Engineer: The target is an archaeal bis(5'-nucleosyl)-tetraphosphatase (asymmetrical): MTMNEYFLQRVMETSCGVVLVNYGTVLLLQYPQGHWDLPKGHVEGDDADRHSTMLRELEEETGIADVALLDGFEQRTEYSFRHKGKRKEKQVYWYIAETDVIEVQLSHEHRGYLWLDWDQALDTITHDETRAVVRAAQRFVQLNGRQ

The starting antibody Fv is: VH: DVQLQESGPSLVKPSQTLSLTCSVTGDSDSSHQWSWIRKFPGNRLEYMGYVYDDEYFNYNPSLKSRISITRDTSKNQYYLDLNSVTTEDTATYYCANNFLAYWGQGTLVTVSA VL: DIVLTQSPATLSVTPGNSVSLSCRASQSGIILIHWYQQKSHESPRLLIKFADILESGIPSRFSGSGSGTDFTLSINSVETEDFGMYFCQQGSFNLGTFGGGTKLEIK

Analyst: Every structure and outcome here is a computed prediction, not a laboratory measurement.

Engineer: With each chain numbered sequentially and target residues unprefixed, what comes of H:Phe57 to His with L:Ile53 to Asp?

Analyst: H:Phe57, in CDR-H2, pairs its backbone with Ser80 and rests against Phe81, Arg82 and Arg87, while L:Ile53, in CDR-L2, touches Arg135. The design ranks far lower, with no reliable placement on the target. Losing either hydrophobic contact could be responsible.

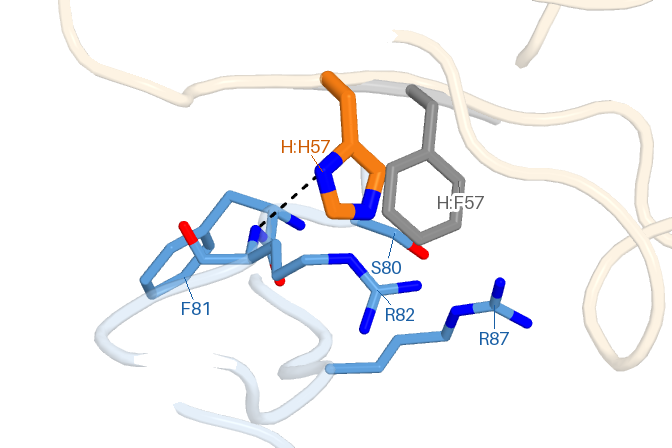
H:Phe57 to His beside Ser80, Phe81, Arg82 and Arg87, with the old side chain gray, the new orange and target residues blue. Here and below, any dashes link polar atoms that lie close in one sampled model; the discussion ignores those that don't recur across predictions.

Engineer: What about H:Asn98 to Gly with L:Phe50 to Gly?

Analyst: H:Asn98, in CDR-H3, grazes Asp128, and L:Phe50 covers helix residues Arg131, Ala132 and Arg135. This ranks far below the parent sequence and has no trustworthy pose. Glycine removes the ring's packing and may loosen both loops.

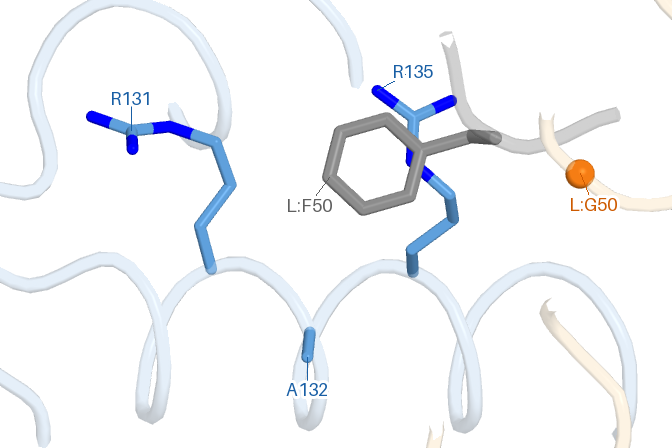
L:Phe50 to Gly beside Arg131, Ala132 and Arg135.

Engineer: And L:Phe50 to Tyr with L:Asp52 to His?

Analyst: Beside that same ring, L:Asp52 forms salt bridges with Arg135 and Arg139. The ranking is much lower, and the binder's position uncertain. Removing an acid from this basic patch is a plausible cause, though the added hydroxyl may matter too.

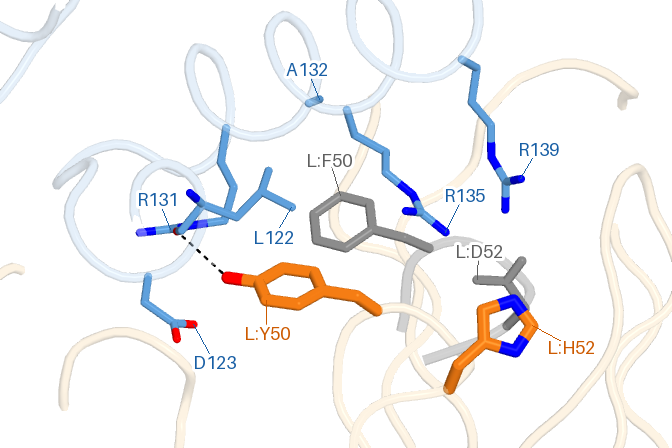
L:Phe50 to Tyr and L:Asp52 to His near Arg131, Arg135 and Arg139.

Engineer: How does H:Gln33 to His with H:Phe57 to Ser fare?

Analyst: H:Gln33, in CDR-H1, brushes Asp128, and H:Phe57 lies along the Ser80 strand. It ranks far lower, without a dependable pose. Both designs replacing this phenylalanine suggest its packing matters, but neither isolates it.

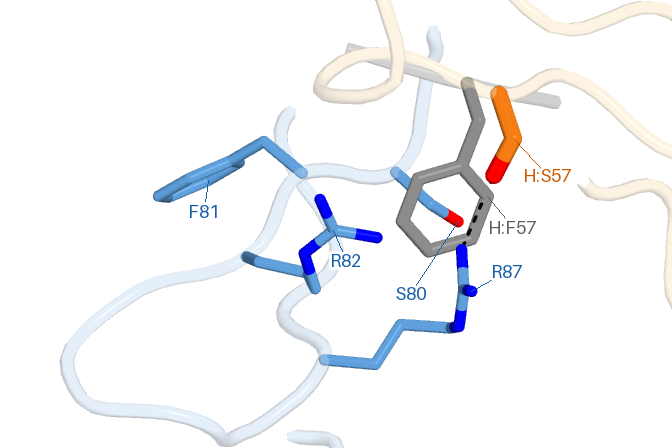
H:Phe57 to Ser beside Ser80, Phe81, Arg82 and Arg87.

Engineer: What of H:Tyr56 to Leu with H:Phe99 to Asp?

Analyst: H:Tyr56 leans on Tyr79 and Phe81, and H:Phe99 on Asp128 and Arg131. The pair ranks far lower, and no convincing arrangement emerges. Two rings disappear, and Asp128 may repel the new acid.

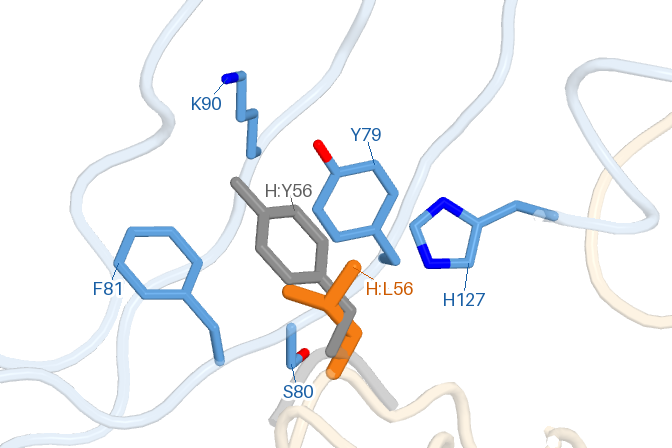
H:Tyr56 to Leu near Tyr79, Phe81 and His127.

Engineer: And H:Gln33 to Arg with H:Phe99 to His?

Analyst: Both original residues meet Asp128, the glutamine only faintly, and the phenylalanine also meets Arg131. This design ranks lower. H:Arg33 gains a salt bridge to Asp128, but H:His99 keeps only Arg131, and L:Phe50 slips off Arg135. The bridge apparently does not repay the lost packing.

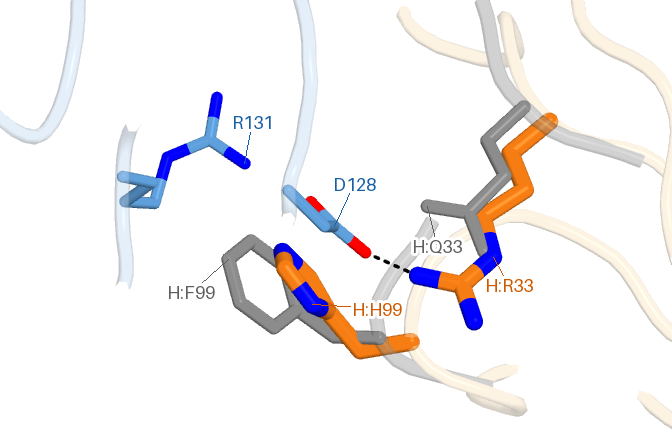
H:Gln33 to Arg and H:Phe99 to His beside Asp128 and Arg131.

Engineer: What happens with H:Tyr59 to Asp and L:Ile31 to Glu?

Analyst: H:Tyr59 hydrogen-bonds to Arg82, while L:Ile31, in CDR-L1, has no lasting contact. The design ranks higher and becomes the parent sequence. H:Asp59 forms a salt bridge with Arg87, and L:Glu31 forms one with Arg139 while lying against Ala132, Arg135 and Ala136. Elsewhere, H:Tyr52 leaves Glu129 and bonds to the target's Gln33 backbone. Matching acids to arginines probably helps, though their shares cannot be separated.

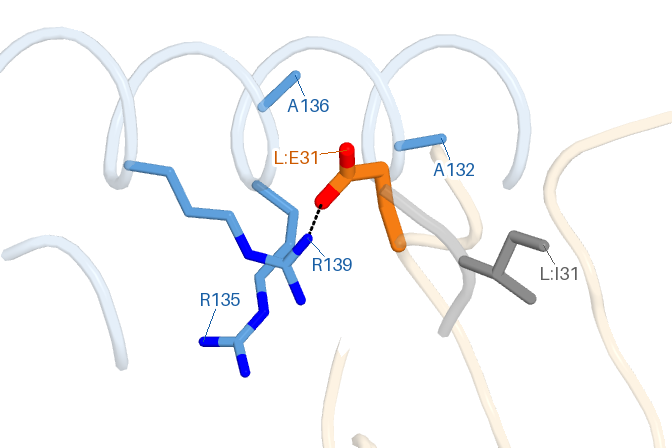
L:Ile31 to Glu near Ala132, Arg135, Ala136 and Arg139, with the old binder overlaid on the new pose.

Engineer: How about H:Ser30 to Ala with H:Tyr52 to Met?

Analyst: H:Ser30 skims the target's Gln33, Gly34 and His35. H:Tyr52 bonds to the Gln33 and His35 backbones and touches Thr126 and His127. The ranking is about level, so the parent sequence stays. H:Ala30 has no stable contact, while H:Met52 retains Thr126 and His127. The tyrosine's bonds seem dispensable here, or new contacts from H:Ser31 and H:Gln33 compensate.

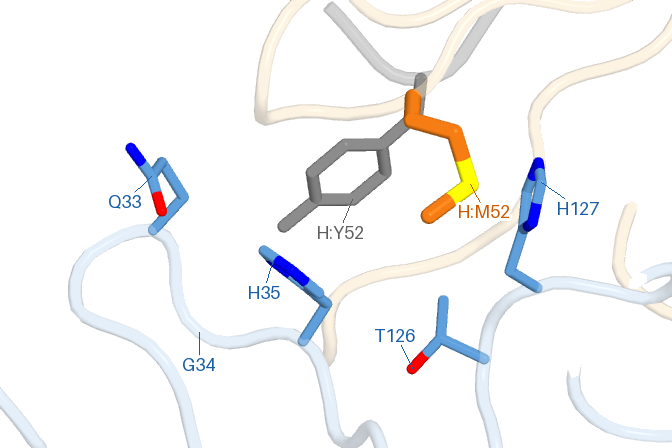
H:Tyr52 to Met near His35, Thr126 and His127.

Engineer: And H:Phe99 to His with L:Leu32 to Met?

Analyst: H:Phe99 now rests on Arg131, and L:Leu32 on Asp128, Arg131 and Ala132. This ranks about the same, and neither edit is kept. H:His99 hydrogen-bonds to Arg131 and the Asp123 backbone, while L:Met32 holds Arg131 and Ala132. Similar bulk seems sufficient in this setting.

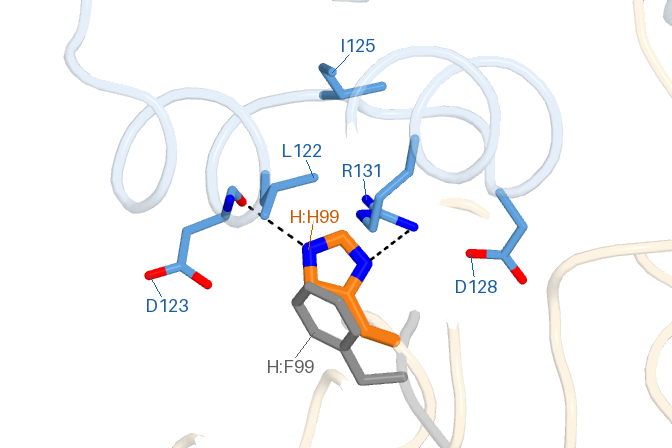
H:Phe99 to His near Asp123, Asp128 and Arg131.

Engineer: What about H:Glu55 to Gly with H:Tyr56 to Arg?

Analyst: H:Glu55 hydrogen-bonds to the target's Gln33, and H:Tyr56 sits against Tyr79 and His127. Ranking higher, this becomes the parent sequence. In a shifted pose, H:Gly55 pairs backbones with Arg82. H:Arg56 keeps the tyrosine's packing, bonds to His127 and forms salt bridges with Asp37 and Glu129, despite nearby Lys40. The two acids plausibly outweigh that like charge, and glycine's flexibility may ease the backbone pairing.

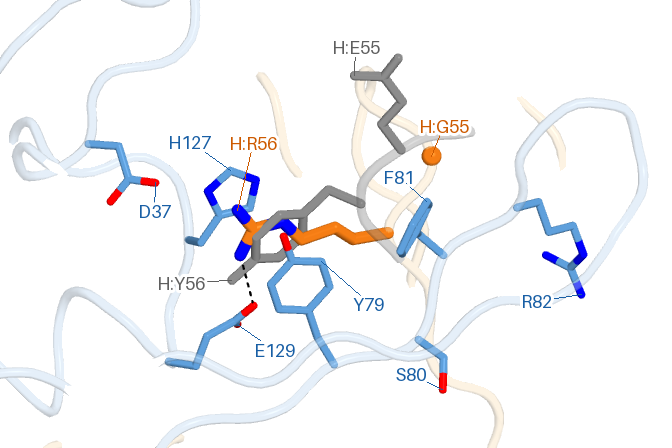
H:Glu55 to Gly and H:Tyr56 to Arg among Asp37, Tyr79, Arg82, His127 and Glu129.

Engineer: What follows from L:Ile53 to Glu with L:Gly96 to Arg?

Analyst: L:Ile53 now touches Asp119, while L:Gly96, in CDR-L3, has no regular partner. The rank hardly moves, and the parent sequence stands. The binder shifts and L:Arg96 bridges to Asp128, but L:Glu53 approaches the like-charged Asp123 and H:Arg56 loses its Glu129 bridge. Gains and losses may cancel.

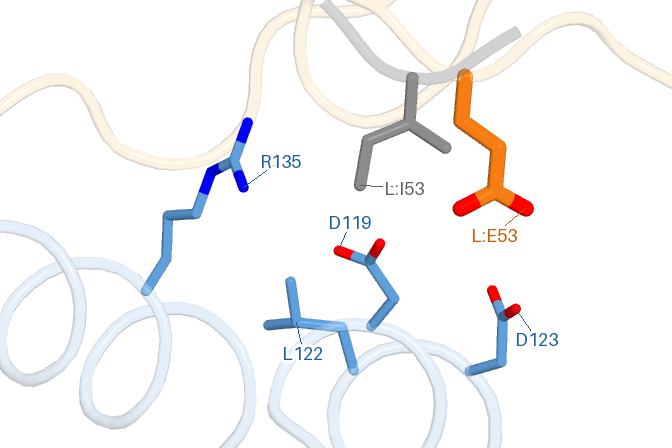
L:Ile53 to Glu near Asp119, Leu122, Asp123 and Arg135.

Engineer: Suppose L:Ile53 to Glu comes with H:Asp53 to Ser instead?

Analyst: L:Ile53 starts against Asp119, and H:Asp53 lacks a persistent contact. That combination ranks lower. H:Ser53 finds no partner either, L:Glu53 again sits near Asp123, and H:Arg56 loses its Asp37 bridge. Repulsion may tell more without L:Arg96, although the serine could contribute.

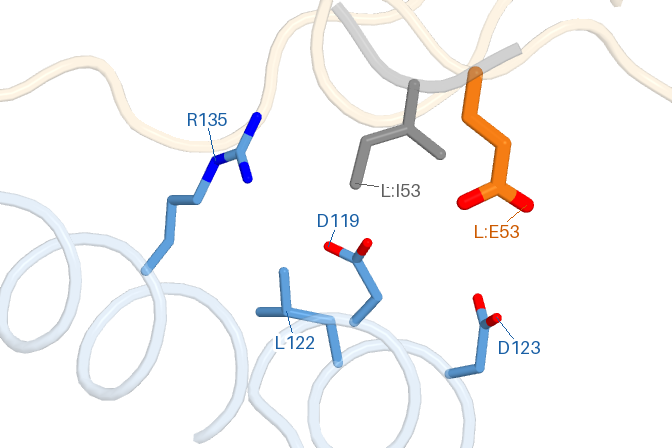
L:Ile53 to Glu beside Asp119 and Asp123.

Engineer: And L:Leu32 to Gly with L:Ser92 to Gly?

Analyst: L:Leu32 covers Asp128, Arg131 and Ala132, which L:Ser92 only just reaches. The design ranks below the parent sequence. The pose moves, L:Gly32 loses hold, and L:Gly92 merely skims the helix. Losing leucine's packing is the likelier cause.

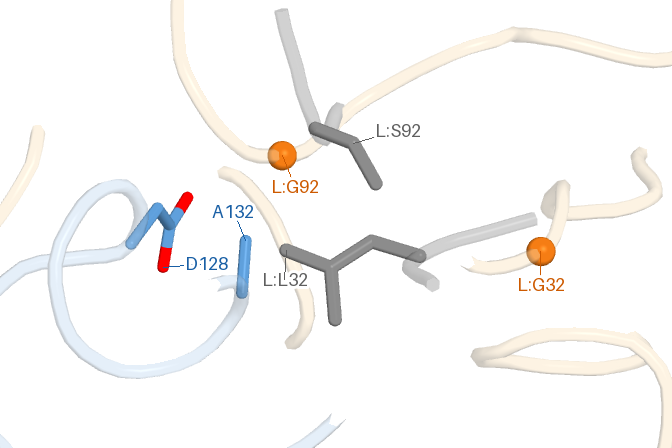
L:Leu32 to Gly and L:Ser92 to Gly near Asp128 and Ala132, with the old binder overlaid on the new pose.

Engineer: How does H:Arg56 to Ile with H:Phe57 to Trp fare?

Analyst: H:Arg56 bridges Asp37 and Glu129, while H:Phe57 contacts Ser80, Phe81, Arg82 and Arg87. This ranks far lower. H:Ile56 still touches Tyr79 and His127 but cannot form salt bridges, and H:Trp57 keeps only Arg82, losing the Ser80 backbone bond. Both the missing charge and the larger ring may hurt.

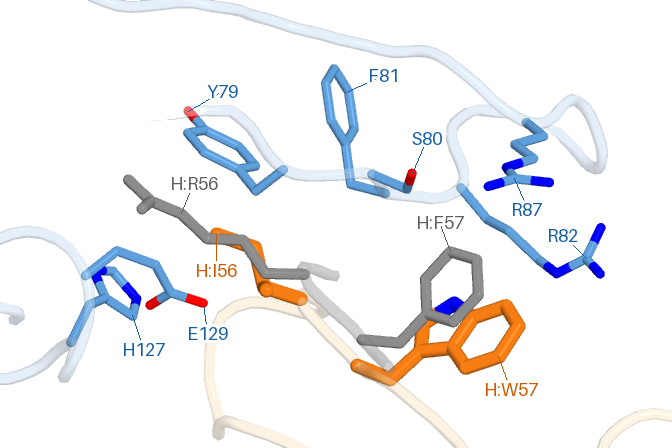
H:Arg56 to Ile and H:Phe57 to Trp near Tyr79, Ser80, Arg82, His127 and Glu129.

Engineer: Which design is best overall?

Analyst: The one carrying H:Glu55 to Gly, H:Tyr56 to Arg, H:Tyr59 to Asp and L:Ile31 to Glu ranks far higher than the start, with a confidently predicted interface: VH: DVQLQESGPSLVKPSQTLSLTCSVTGDSDSSHQWSWIRKFPGNRLEYMGYVYDDGRFNDNPSLKSRISITRDTSKNQYYLDLNSVTTEDTATYYCANNFLAYWGQGTLVTVSA VL: DIVLTQSPATLSVTPGNSVSLSCRASQSGIELIHWYQQKSHESPRLLIKFADILESGIPSRFSGSGSGTDFTLSINSVETEDFGMYFCQQGSFNLGTFGGGTKLEIK

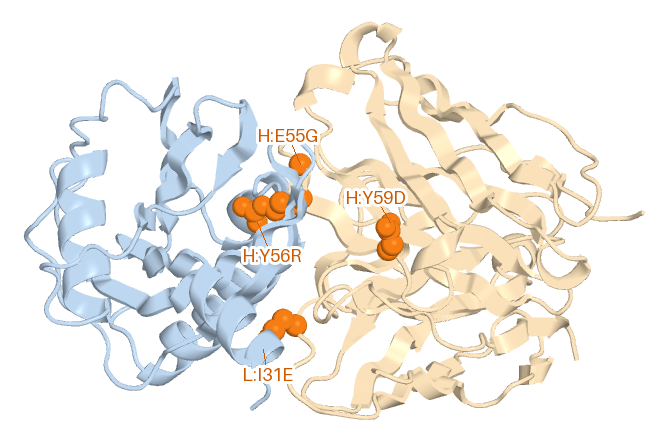
The final complex, with the target pale blue, the binder pale orange and side chains differing from the start as orange spheres.

Engineer: What does this target want from a binder?

Analyst: The predictions favor two anchoring regions, though paired edits leave individual credit uncertain. In CDR-H2, flexible H:Gly55 and aromatic H:Phe57 pair with the strand from Ser80 to Arg82, while positive H:Arg56 reaches Asp37 and Glu129. H:Asp59 is less certain, since its Arg87 bridge does not persist in the best design.

Along the helix from Asp128 to Arg139, they favor acids at L:31 and L:52 facing Arg139 and Arg135, with bulky packing from L:Leu32, L:Phe50 and H:Phe99. Methionine appears tolerated at H:52 and L:32. Designs rank lower when they replace H:Phe57, cut helix-packing residues to glycine or remove the L:52 acid, and no design with an acid at L:53 ranks higher.